User: Here is the target, a TetR/AcrR family transcriptional regulator from Actinomycetes: MTTSARYYRGESPEQRRAQRRAALLDAALDALTSGGWERVTVRGVCAKAKLNDRYFHENFRDRDELLLAVLDEVTAECTRVVVEALEGTSQDVRLRVRAVVEAGIAFLEEDPRRGRLLVESQATEVLRERRSATIRMLATIAADQTRELLGDQAPPAQDAELLGLTLVGGAFEVFTMWIRGDLPVTREHLASFLVALLLTNTDLAAALDRETQALGEVR

And here is the starting nanobody: EVQLVESGGGLVQPGGSLRLSCAASGRSLILPGRAWYRQAPGKGRELVAGIIWFDRILYADSVKGRFTISRDNAKNTLYLQMNSLRPEDTAVYYCAADRGGLTYYSFFSDAGIKYWGQGTLVTVSS

Computed backbone of the complex, before any changes:
Amino acid sequence: MTTSARYYRGESPEQRRAQRRAALLDAALDALTSGGWERVTVRGVCAKAKLNDRYFHENFRDRDELLLAVLDEVTAECTRVVVEALEGTSQDVRLRVRAVVEAGIAFLEEDPRRGRLLVESQATEVLRERRSATIRMLATIAADQTRELLGDQAPPAQDAELLGLTLVGGAFEVFTMWIRGDLPVTREHLASFLVALLLTNTDLAAALDRETQALGEVR
Amino acid sequence: EVQLVESGGGLVQPGGSLRLSCAASGRSLILPGRAWYRQAPGKGRELVAGIIWFDRILYADSVKGRFTISRDNAKNTLYLQMNSLRPEDTAVYYCAADRGGLTYYSFFSDAGIKYWGQGTLVTVSS
Repeated sequence: MTTSARYYRGESPEQRRAQRRAALLDAALDALTSGGWERVTVRGVCAKAKLNDRYFHENFRDRDELLLAVLDEVTAECTRVVVEALEGTSQDVRLRVRAVVEAGIAFLEEDPRRGRLLVESQATEVLRERRSATIRMLATIAADQTRELLGDQAPPAQDAELLGLTLVGGAFEVFTMWIRGDLPVTREHLASFLVALLLTNTDLAAALDRETQALGEVR
Repeated sequence: EVQLVESGGGLVQPGGSLRLSCAASGRSLILPGRAWYRQAPGKGRELVAGIIWFDRILYADSVKGRFTISRDNAKNTLYLQMNSLRPEDTAVYYCAADRGGLTYYSFFSDAGIKYWGQGTLVTVSS
């Protein structure tokens, strides 16, 4: 869900500034659908938000700062929705994994501009580093959730981090391809595949131990 | 589940200083979004200071230059250093946290913030 749901009526200057900032972010998302990230301009965003150009500079130094903030805000909202879904779900690992996958897909479906942002974050140089930092931060959250879900059965911290990076990084790539139409699978198939993949990886520690032992025996 | 416990409130004279602490405990201790809010008697809850997504620090205009938010990750504790206190700073101060991260908009609106402490009273009075 975008953050444009509430217009201010109080008098806090900070709330007014936050409302204008939210309007600028929403306008930037709209601009993605009209010509791609390369065509997002300060003037164009202000015109779409129906704000004077001075209000841009009260919030952002330049277009690049705006673009980074759009990615940050959408990512944070996705994370909130996914974590909220987990908090309402039973302790059953399968159901929690399903809830995560369904919430992530639903988030992209609720606002098509979110999918465009995901695609543009791969293609746009200014966003590429932030996309990588986002993946690392989400992987840390995923590792924490794995530890919470599995308790004593969780893999060691280093392996949980590697798993998080692999799964989050892979999910970003797969969803990007799917949104572009480069991955001809149904939503239901994609969801079921991701659930199955995550559940298969619950045995990672045992599989890694077997591989390490096999390597040592060859020596 | 996360539990937040504030401490450090009390009575102080105008111009004085206090340091508030918020200890966090629970299974998940990675909390990207952390903030202080306050509520004066008979008024709505308002923002004070926050650490939002990607460790950006934000302050309400009314406290800029007087208050400093910080954290100690080893102790899993959030701090608010309050200097040059004024009678209008009198309020119950709440620690807030969100696992998904605070956005700029959610910080100023407090919408969707899930974890709140019980509060600590700060009274600025002669």

Where does it sit?

Expert: Across the target's helices. Numbering each chain sequentially, the binder's CDR2 residues Trp53 and Phe54 lie against a patch around target Met137, while CDR3 stretches from target Glu14 past Glu73 to Glu87. All structures and binding effects here are computed, not measured. Each step changes the parent, meaning the best binder so far.

User: Is F108Y a gain-of-affinity substitution?

Expert: Yes, predicted affinity improves, and the change is kept. Both rings at this CDR3 position rest on target Glu14 and Ala18. The added hydroxyl may suit the polar surroundings, though no new hydrogen bond appears.

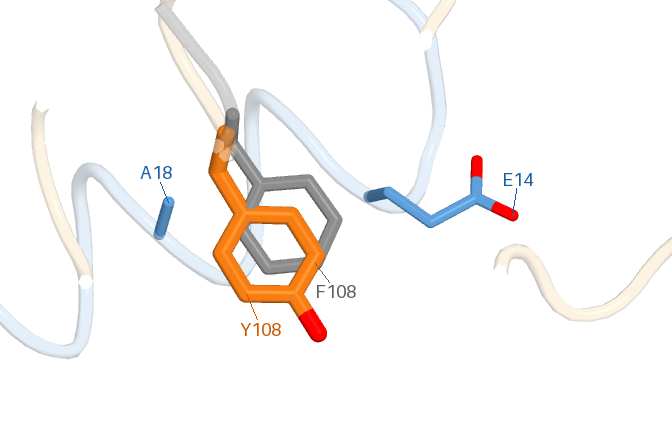
F108Y, with the old side chain gray, the new one orange, and target Glu14 and Ala18 blue. The close-ups each come from a single predicted structure, whose polar contacts are dashed; only those that persist from model to model count as bonds in the text.

User: Suppose someone swaps in Y108H and Y115R. Is that an upgrade?

Expert: No, a large predicted downgrade, so the parent stays. Binder Tyr108 lies on target Glu14 and Ala18, whereas Tyr115, also in CDR3, only grazes target Glu87. The variant cannot be placed reliably, and neither change can be blamed alone.

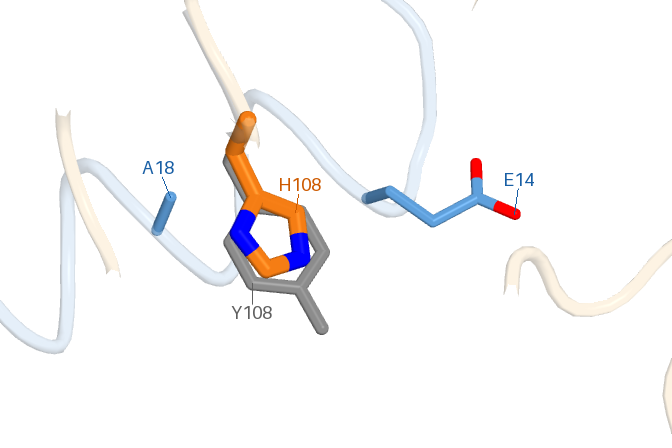
Y108H with target Glu14 and Ala18.

User: Is it true that S106R leaves binding unaffected?

Expert: No, modelled binding rises, making this the parent. The CDR3 serine hardly reaches target Arg80, while arginine lies against it. The extra contact may outweigh the repulsion between their positive charges.

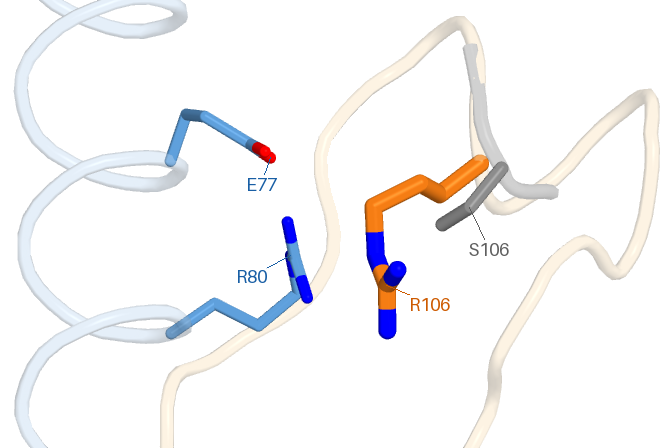
S106R with target Glu77 and Arg80.

User: Would Y108K make the binder better?

Expert: Probably not; it looks worse in the prediction and is dropped. Lysine gives up the ring's hold on target Glu14 and Ala18 and finds no stable partner. The binder shifts, gaining some contacts but losing others, including Trp53's with target Thr79 and Phe54's with target Asp72.

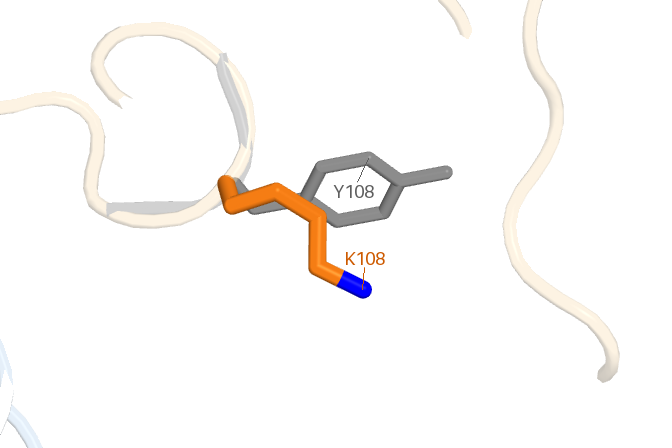
Y108K, with the old binder laid onto the new pose.

User: Is R56K harmful or helpful?

Expert: Neither, by the prediction, so Arg56 stays. Either residue puts a positive charge from CDR2 near target Arg21, and binder Lys64 now also approaches target Arg17.

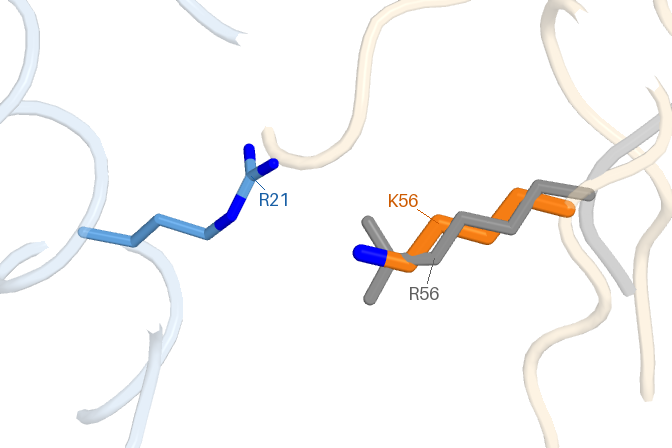
R56K with target Arg21.

User: Does S28R bring a gain in affinity?

Expert: Yes, computed affinity improves, and the change carries forward. The CDR1 serine's hydrogen bond to target Asp144 goes, and arginine has no consistent partner in this model. Binder Ile30 trades target Asp144 for Val83 and Gln145, and binder Arg27 stops resting on target Glu148. These contacts do not clearly explain the gain.

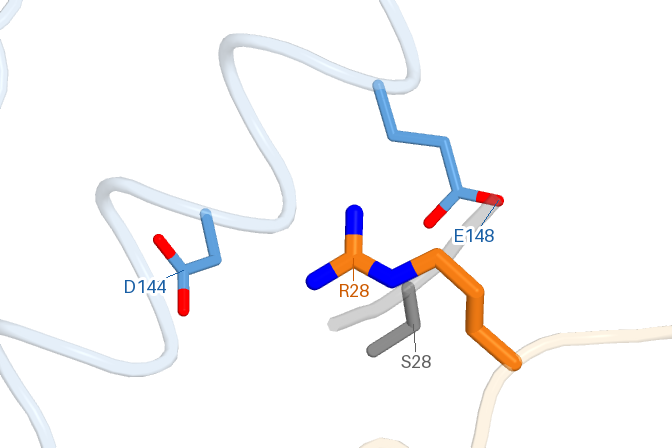
S28R with target Asp144 and Glu148.

User: Suppose T103S and S109N go in together. Is that an upgrade?

Expert: Yes, a predicted upgrade, and both CDR3 changes join the parent. Where Thr103 leans on target Ala76, serine hydrogen-bonds to target Glu73. Position 109 stays peripheral, brushing target Arg9 and Gln15 before, and Gln15, Ala18 and Gln19 after. The hydrogen bond is a plausible contributor, but this step cannot divide the credit.

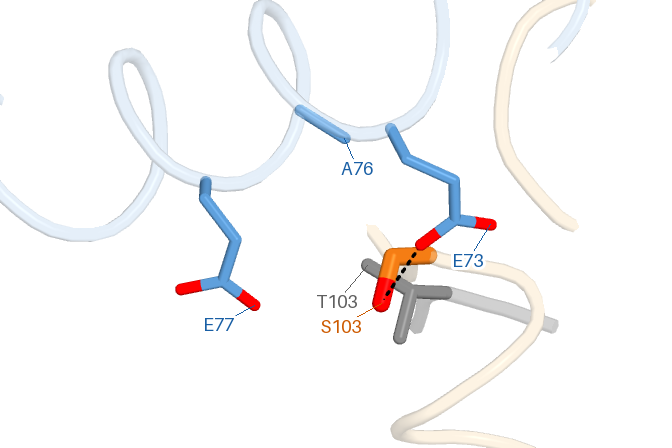
T103S with target Glu73, Ala76 and Glu77.

User: Is it true that R28H leaves binding unaffected?

Expert: Yes, predicted binding is essentially unaffected, and Arg28 stays. In the current parent it forms a salt bridge with target Asp144. Histidine instead touches and hydrogen-bonds to target Glu148, perhaps an even trade between acidic partners.

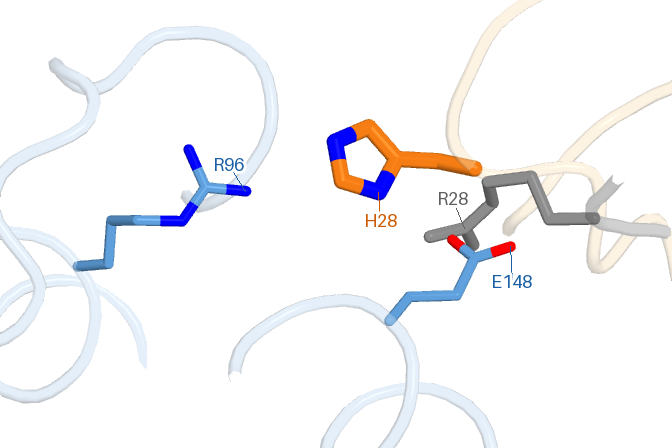
R28H with target Arg96 and Glu148, the old binder laid onto the new pose.

User: Would Y104E improve the binder?

Expert: Probably not; it is predicted to be worse, so Tyr104 remains in CDR3. Glutamate keeps the backbone hydrogen bond to target Glu73 and the contact with target Arg21, adding a salt bridge there, but loses target Ala18. An ion pair apparently cannot replace the ring's broad surface.

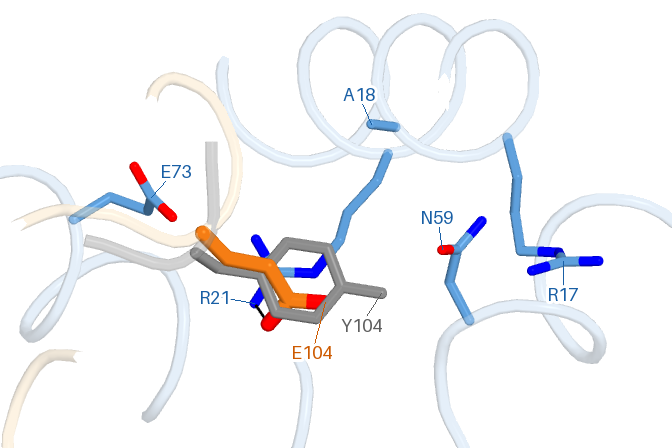
Y104E with target Arg17, Ala18, Arg21, Asn59 and Glu73.

User: Is G100E with R106N harmful or helpful?

Expert: Very harmful, by the prediction, and neither is kept. In the parent's CDR3, Gly100 skims target Ala76, Thr79, Arg80 and Val83, and Arg106 rests on that same arginine. Glutamate may not fit where glycine does, and asparagine may forfeit packing, but without a trustworthy pose or separate variants both ideas are guesses.

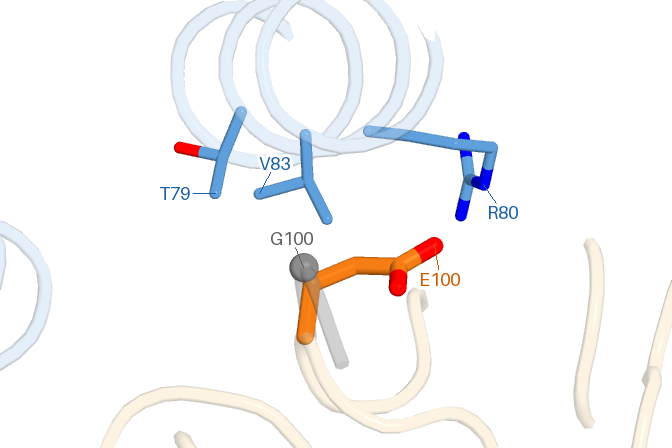
G100E with target Thr79, Arg80 and Val83.

User: Do Y105N and Y115V together raise affinity?

Expert: No, expected affinity is about unchanged, and the parent stands. CDR3 position 105 leaves target Gln19 and Ala22 for contact and a backbone hydrogen bond with Glu73. Valine loses a faint touch on target Glu87, while binder Arg106 gains a salt bridge to target Glu77. Gains and losses may cancel.

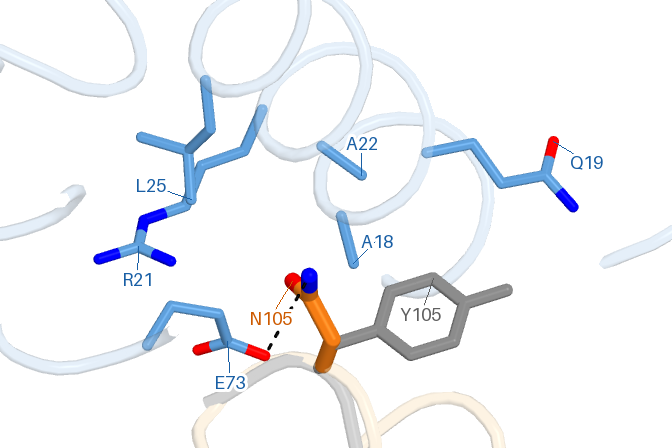
Y105N with nearby target residues including Gln19, Ala22 and Glu73.

User: Suppose someone swaps in Y108L. Is that an upgrade?

Expert: No, a steep computed downgrade, so tyrosine stays. No dependable pose emerges. Leucine is hydrophobic but branched, which suggests that target Glu14 and Ala18 are better covered by a flat ring.

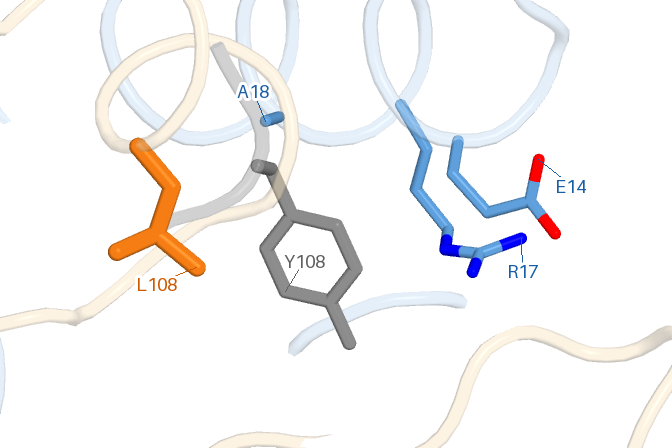
Y108L with target Glu14, Arg17 and Ala18, the variant laid onto the parent's pose.

User: Is it true that S103I leaves binding unaffected?

Expert: No, predicted binding drops sharply, and serine stays. Isoleucine exchanges the hydrogen bond to target Glu73 for contact with Ala76, and a new backbone hydrogen bond from binder Tyr108 to target Gln15 does not compensate. A small hydroxyl side chain seems to suit this acidic spot.

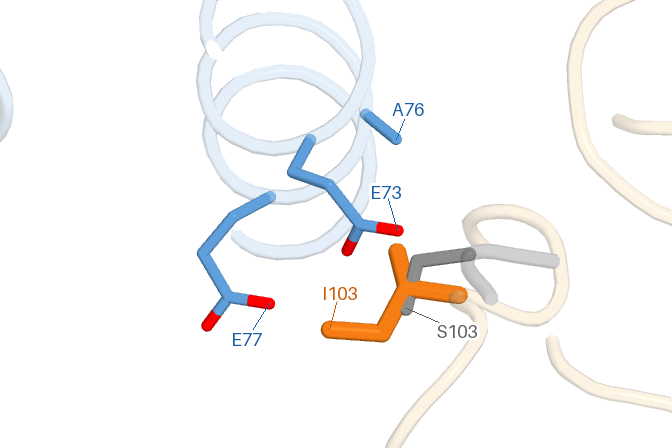
S103I with target Glu73, Ala76 and Glu77.

User: Would Y108R make the binder better?

Expert: Probably not; it looks far worse in the model and is discarded. Arginine still touches target Ala18 and turns the ring's contact with Glu14 into a salt bridge, but brings positive charge near target Arg17. Binder framework residue Asp61 also loses its packing against Glu14. Repulsion and the missing ring may both matter.

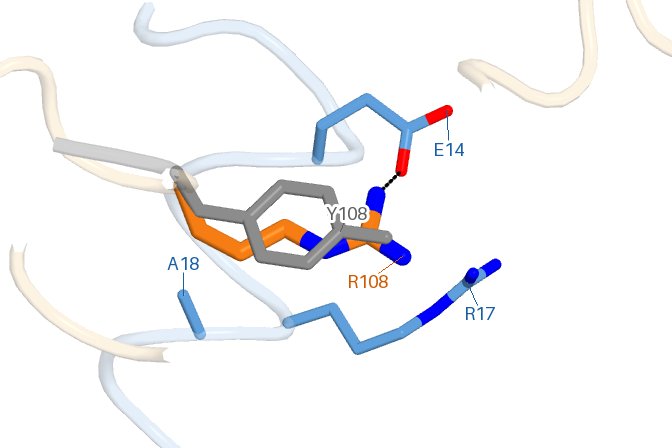
Y108R with target Glu14, Arg17 and Ala18.

User: Is R28T harmful or helpful?

Expert: Neither, as modelled, so the parent holds. The salt bridge to target Asp144 fades to a light touch, while binder Arg27 settles on target Glu148 and binder Ser103 hydrogen-bonds to target Glu77. That bridge appears dispensable.

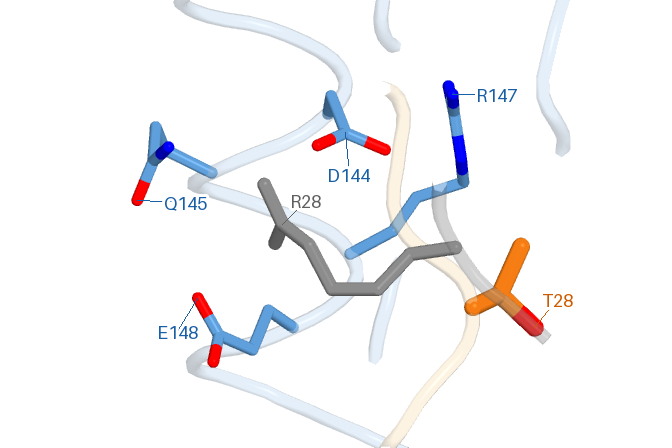
R28T with target Asp144, Gln145, Arg147 and Glu148.

User: Is Y105E a gain-of-affinity substitution?

Expert: No, predicted affinity is about the same, and tyrosine stays. On the target, glutamate keeps Ala22, loses Gln19, and gains a salt bridge to Arg21 and a backbone hydrogen bond to Glu73. Sitting against Glu73's negative charge may offset those gains.

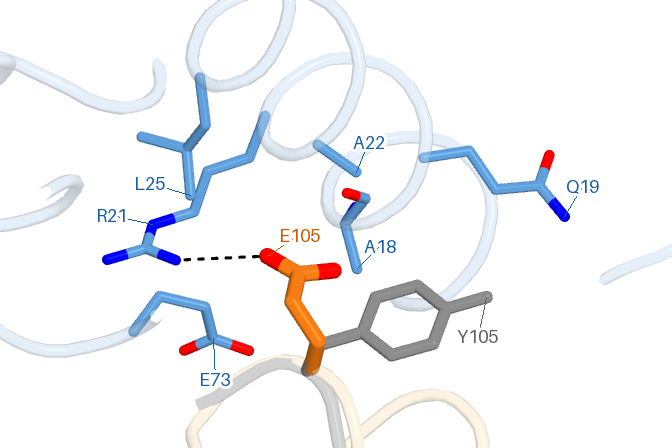
Y105E with nearby target residues including Arg21, Ala22 and Glu73.

User: Which design comes out best?

Expert: The one carrying S28R, T103S, S106R, F108Y and S109N. It has a confidently modelled interface and is predicted to bind far better than the start: EVQLVESGGGLVQPGGSLRLSCAASGRRLILPGRAWYRQAPGKGRELVAGIIWFDRILYADSVKGRFTISRDNAKNTLYLQMNSLRPEDTAVYYCAADRGGLSYYRFYNDAGIKYWGQGTLVTVSS

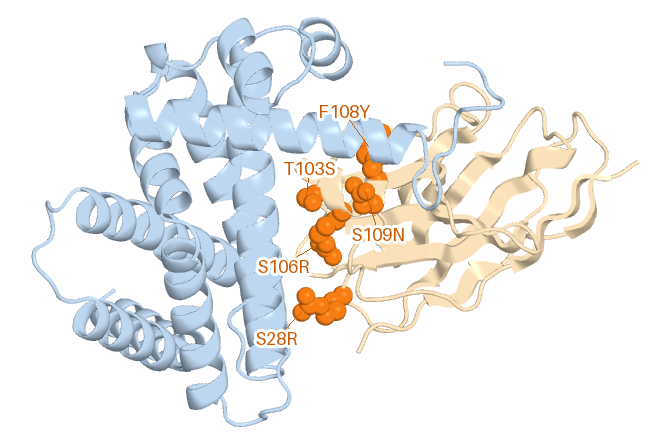
The final complex, with the target pale blue, the binder pale orange and the changed side chains as orange spheres.

User: What does this target want from a binder?

Expert: The predictions favor aromatic rings along the target helix bearing Glu14, Ala18 and Arg21, with tyrosine at binder positions 104 and 108. They also favor a small hydrogen-bond donor at 103 facing target Glu73, and arginine at 106 against target Arg80. Binder Trp53 and Phe54 cover the patch around target Met137, while binder Asp61 pairs with target Arg17, and Arg99 and Lys114 with target Glu87, though no step tests these.

There is more freedom at binder position 28, where arginine beats serine but histidine and threonine match it, and at 56 and 105. The predictions argue against leucine, lysine or arginine at 108, isoleucine at 103, and giving up the ring at 104 or 108 for a salt bridge.